# Fitting a minibinder to an Adhaeribacter lipocalin-like protein

A loop methionine stood out at this site on the lipocalin-like domain-containing protein from Adhaeribacter, alongside strands rich in nonpolar side chains. A 72-residue helical minibinder lay across them.

Target sequence: MNPRNQCWNLQHYTGFCLTALLLCLILTSARFDKTNFAGDWALSKEKSKLTAGQMRIIFSQLKVTQNGNDFTISRTGQTPDGQEFTMDEKITLDGKESENKFFDGMVKKKSTAKWSADEKALTITSALTFNRDGNEVTMNATEIWDTAKNPGELSINYTTTTPNGEIKDTYVYTKK

Starting binder: MTLEELLKVLEDILDKYYGFIIFVIILYFIKKARKNGADDEESIKILKRFMRAFFGNEEEVEKIFEELEKKQ

A model of the two together, with the target as the first chain:
Amino acid sequence: MNPRNQCWNLQHYTGFCLTALLLCLILTSARFDKTNFAGDWALSKEKSKLTAGQMRIIFSQLKVTQNGNDFTISRTGQTPDGQEFTMDEKITLDGKESENKFFDGMVKKKSTAKWSADEKALTITSALTFNRDGNEVTMNATEIWDTAKNPGELSINYTTTTPNGEIKDTYVYTKK
Amino acid sequence: MTLEELLKVLEDILDKYYGFIIFVIILYFIKKARKNGADDEESIKILKRFMRAFFGNEEEVEKIFEELEKKQ
């Protein structure tokens, strides 16, 4: 019996076990690479790309919490006379639909969130409804959230679907 | 022009500009003001002020109100 063959077989067996352990560690680490959007964010108008001639709500501040699949967004805008208003929403990141109401229930928003395949970007698809004289008016919106440029810079690609086409805006926020 | 007539015309105009959320915000703040005693004249002032700010162009807003006055 050749002792070198036994040492060679043991080295291969040891190398296979170490490779399997490393693969398990890599797979486990990948599950913890989801982007964390939590923080206080301020709008950077100079970095944002907004469609000209379009009326919109400008949210100058975002406050985001993210605990596992529990995702909350508080968006702060201002009226012309300086009154602040917020639109607060809670969304689950597990693909289930979430419902939020705004302005004493005048607006209902149904949202579903989905991670990109690499778990770096978050897509929020929403339908907003307002009841007008017994008829519902619906606006569809898609938000793609990422911090791909750096962790302190949040990019939100906002698409609104209208009867006359899509309106696309890029909002850039910096961490406060 | 009455507040109801103005709101109806503005709703139609804001549908053209895809701004029903803007209309809801204006309506919400007008309703709050009326609960606190605002009359129609004060409500119209609130509406005009909010329209100027949301459009971001005072000249465009004034053109819209000029068109509304012509329709009577």
């Amino acid at each position: 019996m050749n002792p070198r063959n036994q040492c060679w077989n043991l080295q291969h067996y040891t190398g296979f076990c170490l490779t399997a352990l490393l693969l398990c560690l890599i797979l486990t680490s990948a599950r913890f690479d989801k982007t964390n959007f939590a923080g206080d964010w301020a709008l950077s108008k100079e970095k944002s790309k907004l469609t000209a001639g379009q009326m919109r709500i400008i949210f100058s501040q975002l406050k985001v919490t993210q605990n596992g699949n529990d995702f909350t967004i508080s968006r702060t805008g201002q009226t012309p006379d300086g009154q602040e208003f917020t639109m607060d929403e809670k969304i689950t990141l597990d693909g289930k639909e979430s419902e939020n109401k705004f302005f004493d229930g005048m607006v209902k928003k149904k949202s579903t969130a989905k991670w990109s395949a690499d778990e770096k970007a978050l897509t929020i698809t929403s339908a907003l409804t307002f009841n007008r004289d017994g008829n519902e008016v619906t606006m569809n919106a898609t938000e793609i959230w990422d911090t791909a440029k750096n962790p302190g810079e949040l990019s939100i690609n906002y698409t609104t679907t209208t009867p006359n086409g899509e309106i696309k805006d890029t909002y850039v926020y910096t961490k406060k | 022009m009455t507040l109801e007539e103005l709101l109806k015309v503005l709703e139609d105009i804001l549908d053209k500009y895809y701004g029903f959320i803007i209309f809801v915000i204006i309506l919400y703040f007008i309703k709050k003001a009326r609960k606190n005693g605002a009359d129609d004249e004060e409500s119209i002032k609130i509406l005009k002020r909010f329209m100027r700010a949301f459009f971001g162009n005072e000249e465009e807003v004034e053109k819209i109100f000029e068109e509304l006055e012509k329709k009577q």

Every structure here, and every gain, loss or tie, was computed rather than measured. Each trial made one or more swaps in the parent, meaning the best binder up to that point.

## The central helix and its flanks

Trial 1 was E11K/I25L/A53E. Binder E11 had formed a salt bridge with target R132, I25 had sat against target I57, F85 and F103, and A53 had rested on target P80. The swaps left the binder about as sticky as before in the prediction, so the parent stayed. L25 and E53 kept the same neighbours, while K11 still touched R132 despite their matching charges. The salt bridge may have been dispensable, although opposing effects could have cancelled.

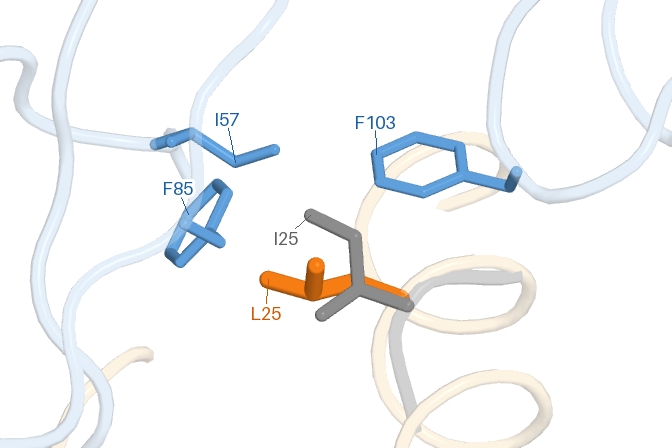
I25L beside target I57, F85 and F103, with the old side chain in gray, the new one in orange and target residues in blue. Throughout, dashed lines are the polar contacts of just the one model drawn; some don't hold up in repeat predictions, and the text doesn't count them.

Trial 2, F20L, shrank a ring that had spread over target L128, T129, F130, V137, T138 and M139. Predicted recognition of the target continued essentially unaltered, and the swap was not kept. Leucine reached only F130 and V137, which suggested that the ring's broad footprint was worth less than it looked.

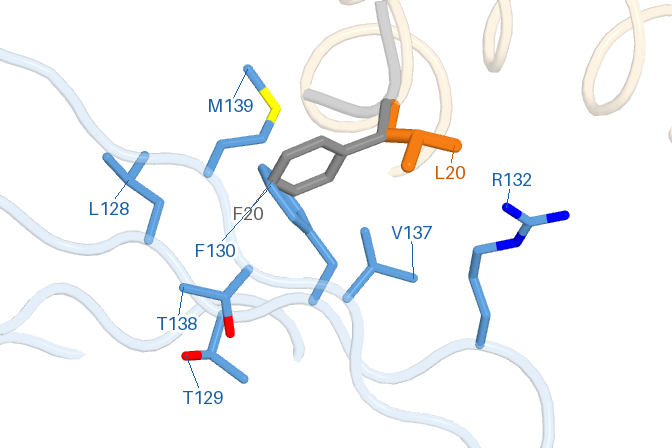
F20L near target L128, F130, V137 and M139.

Trial 3, I21F, enlarged a side chain that had touched target I57 and V107. Modelled binding stayed level with the parent, which was retained. The ring additionally reached target M87, F103 and L128, but binder F20 lost L128 and binder V24 lost F103. It probably took over surface that its neighbours had already covered.

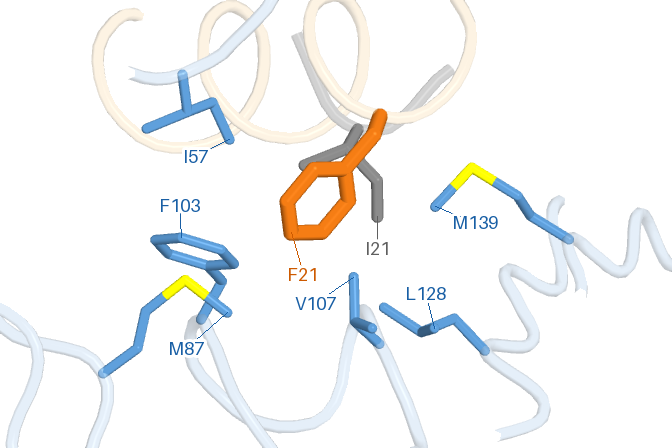
I21F among target I57, M87, F103, V107 and L128.

Trial 4 was Y17K, at the end of the first helix, where tyrosine had only grazed target Q54 and M55. The swap boosted predicted binding, and this design became the parent. Lysine merely brushed target T162, P163 and N164, while binder F20 picked up target V107. A small shift in seating may have helped, but the lysine's own contacts did not explain the gain.

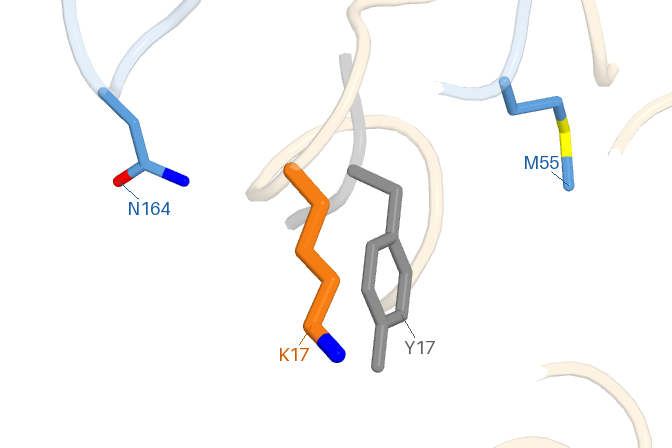
Y17K with target M55 and N164.

Trial 5, F20K, put a charge in place of the ring lying on target V107, L128 to F130 and V137 to M139. The complex was predicted to be less stable, and the swap was dropped. Lysine kept only V137 and came near the positive target R132. Binder I21 traded target I57 for F130, and binder V24 lost target F103 and V107. Since leucine had been tolerated, the likely problem was placing a positive charge on a greasy patch beside an arginine.

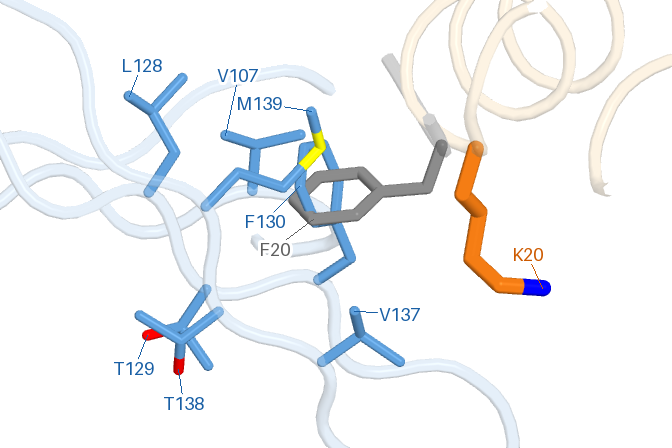
F20K near target V107, L128, F130, V137 and M139.

Trial 6, Y28L, replaced a central-helix tyrosine that had leaned on target F103, D104 and M106. Computed engagement fell far below that of the parent, which stayed. The binder could not be placed reliably, so there were no new contacts to read. Leucine presumably lacked the reach and flat aromatic face that suited this patch.

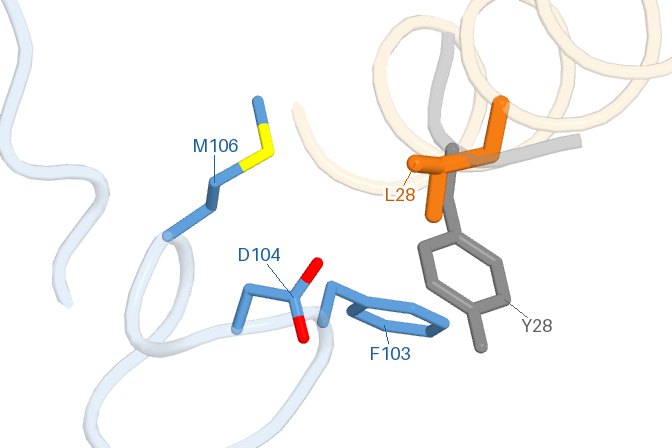
Y28L with target F103, D104 and M106.

## The binder loop and the methionine patch

Trial 7 combined L14Y/Y18K/Y28L. In this parent, L14 had touched target M55, the loop residue Y18 had met target Q54 and M55, and Y28 had covered target F103, D104 and M106. The set made the binder far less sticky in the model and was discarded. Again, no trustworthy bound arrangement emerged. Y28L alone had done similar damage, so the other two swaps could not be judged.

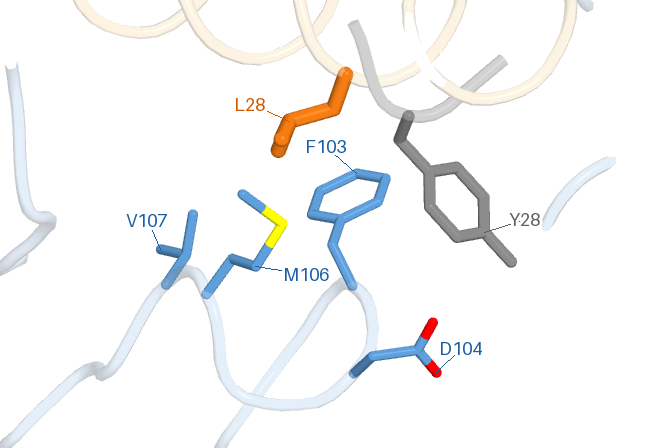
The Y28L swap of this trial, with target F103, D104, M106 and V107.

Trial 8, I22P, changed a residue near the start of the central helix that had contacted target M55 and R56. Recognition was predicted to remain much the same, and the parent stood. Proline kept only M55, and binder I21 lost target I57. Proline often fits in a helix's first turn, where its missing backbone NH matters little, which may explain the tolerance.

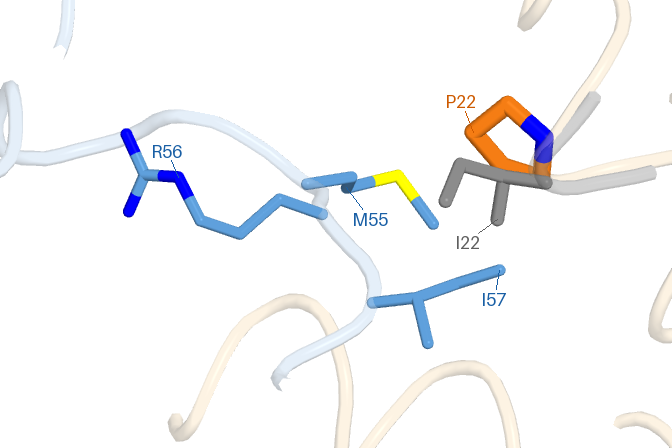
I22P beside target M55, R56 and I57.

Trial 9 was G19P/I22P/F55M. G19 in the binder loop had skimmed target M139 and P163, I22 had touched target M55 and R56, and F55 on the third helix had also met target M55. Predicted binding improved greatly, and all three swaps went into the new parent.

P19 nestled against target M139, T162 and I167, P22 met target M55, R56 and I57, and the binder's new M55 stayed on the target's M55. Binder K16 gained a backbone hydrogen bond to target N164, while binder I21 exchanged target I57 for L128. Replacing a flexible glycine with proline plausibly stiffened the loop while adding nonpolar contact. Still, only I22P had been tried alone, with no gain, so no single swap could take the credit.

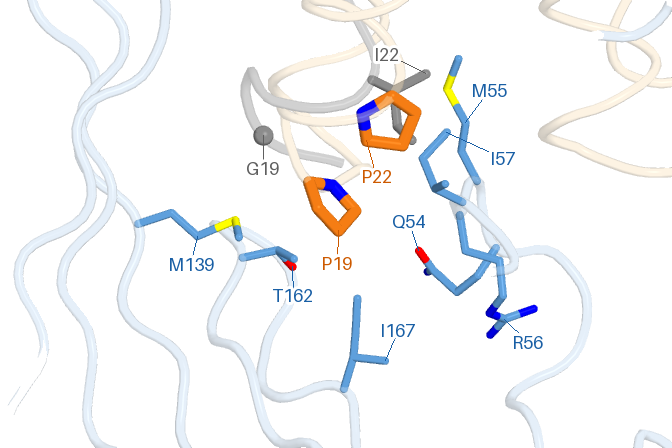
G19P and I22P with target M55, R56, I57, M139, T162 and I167.

## The two ends of the central helix

Trial 10, Y28R, returned to the tyrosine, which now lay against target F103 and M106. The modelled complex was far less stable, and tyrosine was retained. Arginine touched F103 and formed a salt bridge with target D104, but binder positions 24, 27 and 28 all lost M106, and L27 also lost target F130. Together with Y28L, this pointed to a need for aromatic packing that neither an aliphatic side chain nor a charge pair could meet.

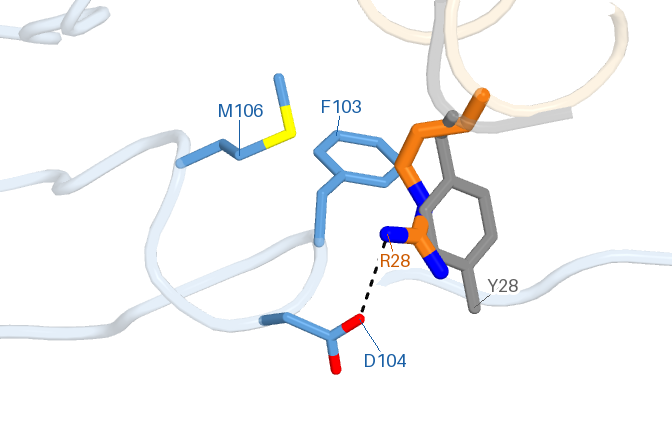
Y28R beside target F103, D104 and M106.

Trial 11, L27A, trimmed a leucine that had spanned target M106, F130 and R132. Predicted engagement dropped steeply, so the swap was rejected. Alanine scarcely reached M106, and farther away binder L14 lost target M55. A methyl group was probably too small to fill the space and keep the helix seated.

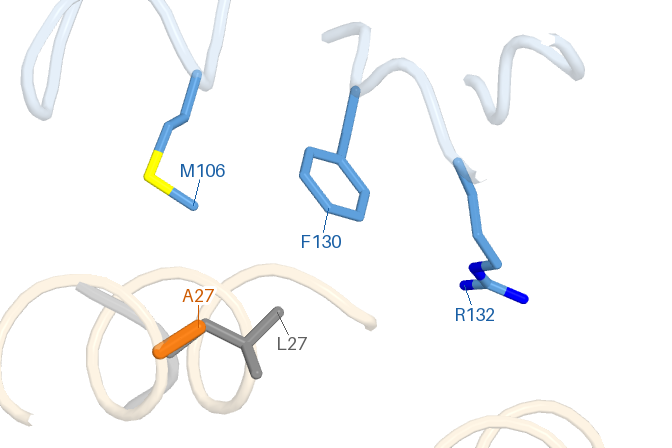
L27A with target M106, F130 and R132.

Trial 12, Y18L, replaced the loop tyrosine that had rested on target Q54 and M55. The binder was computed to be far less sticky, and the parent stayed. Leucine found no consistent partner, binder L14 lost target M55, and the hydrogen bond from binder K16 to target N164 disappeared. The tyrosine may have helped position the whole stretch leading into the loop.

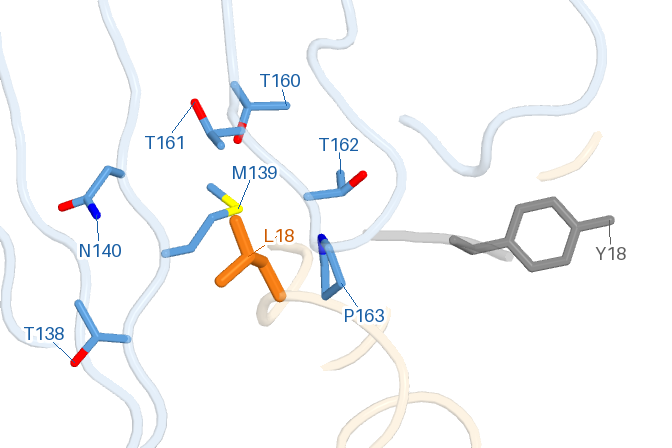
Y18L, with the old binder laid onto the new pose, near target M139, T160, T162 and P163.

Trial 13, F29M, changed a central-helix ring that had contacted target T79 and F85. Predicted recognition deteriorated sharply, and the swap was left out. Methionine made no lasting contact, binder I25 lost F85, and binder P22 lost target I57. Being nonpolar was apparently not enough here, and a rigid ring likely fitted against F85 better than a flexible chain did.

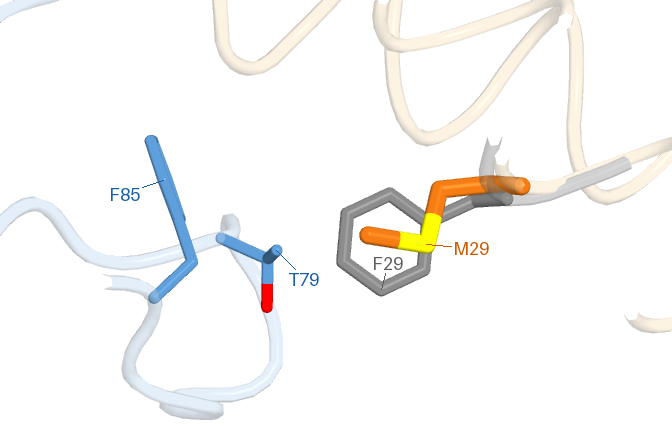
F29M beside target T79 and F85.

## The strand surface and the rim

Trial 14, F20I, revisited the ring covering target L128 to F130 and V137 to M139. The swap boosted modelled binding and was carried into the parent. Isoleucine only brushed V137 and M139, while binder I21 gained M139 and binder L27 lost target M106 and R132. Those contacts did not readily explain the gain. A compact, branched side chain may have let I21 settle closer, although leucine at position 20 had merely tied in an earlier parent.

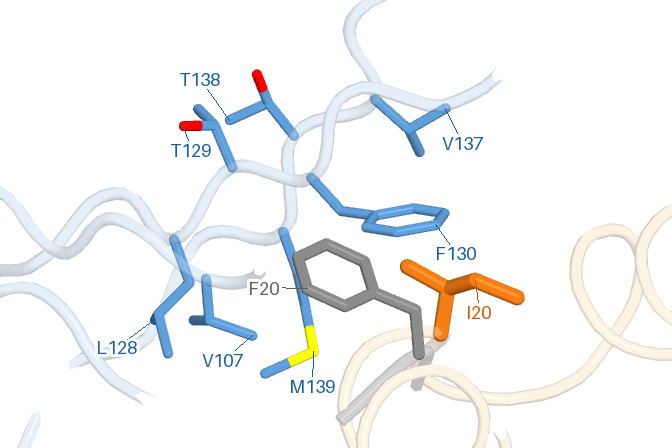
F20I near target L128, F130, V137 and M139.

Trial 15, A53H, enlarged the third-helix alanine that had sat on target P80. The predicted complex was about equally stable, so alanine stayed. Histidine touched target Q78, T79 and P80 and hydrogen-bonded to the Q78 backbone. The new bond perhaps only repaid the cost of taking polar groups out of water.

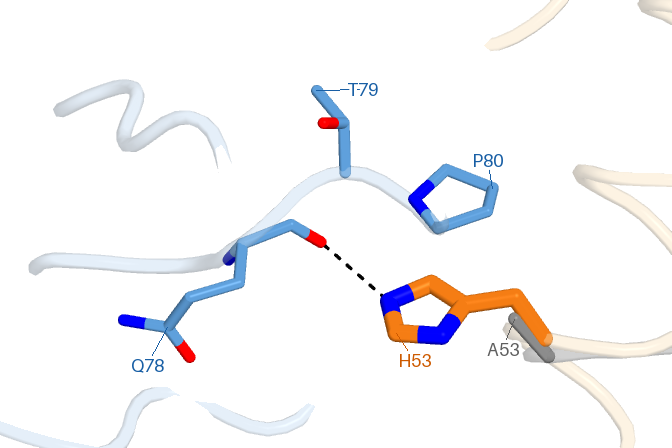
A53H with target Q78, T79 and P80.

Trial 16, D15S, altered a first-helix aspartate that had paired with target R132 at the start but by now only grazed target V137 and P163. Computed engagement was comparable to the parent's, and the swap was not adopted. Serine made just a glancing contact with P163, suggesting that neither side chain contributed much in this arrangement.

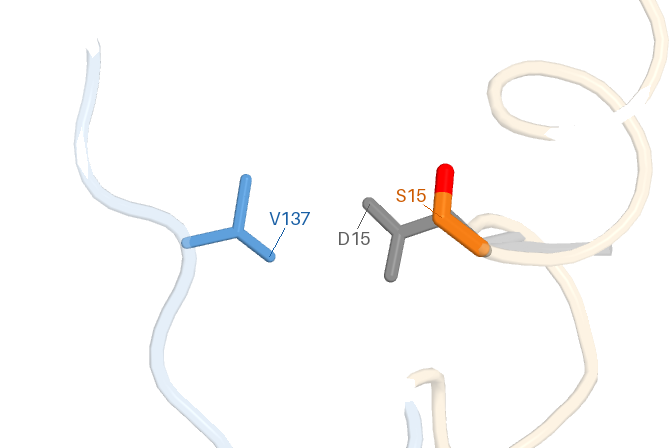
D15S near target V137.

## The interface as a whole

The best design was the one from trial 14, carrying Y17K/G19P/F20I/I22P/F55M. It was predicted to bind far better than the starting binder, with a confidently modelled interface.

Final binder: MTLEELLKVLEDILDKKYPIIPFVIILYFIKKARKNGADDEESIKILKRFMRAFMGNEEEVEKIFEELEKKQ

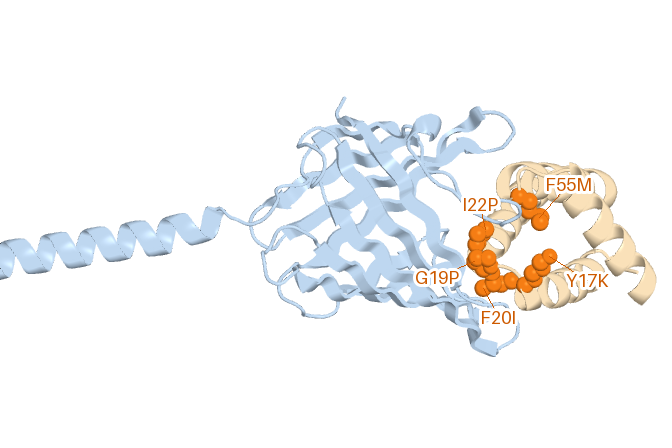
The final complex, with the target in pale blue, the binder in pale orange and side chains that differ from the start as orange spheres.

The predictions favored aromatic side chains at three binder positions: Y18 on target Q54 and M55, Y28 on target F103, D104 and M106, and F29 on target T79 and F85. Between them, binder I21, V24 and I25 covered the target's nonpolar strand surface and adjoining loops. Leucine was strongly preferred to alanine at 27, although its contacts faded after F20I. Salt bridges from binder K8, E11 and R49 to target D133, R132 and D81, respectively, lined the edges, but none was tested alone.

Around the binder loop, the models favored lysine at 17, a compact nonpolar isoleucine at 20, and prolines at 19 and 22 as a set with methionine at 55. They argued against a positive charge at 20, against trimming 27, and against giving up the rings at 18, 28 or 29, even when arginine at 28 offered a salt bridge in return.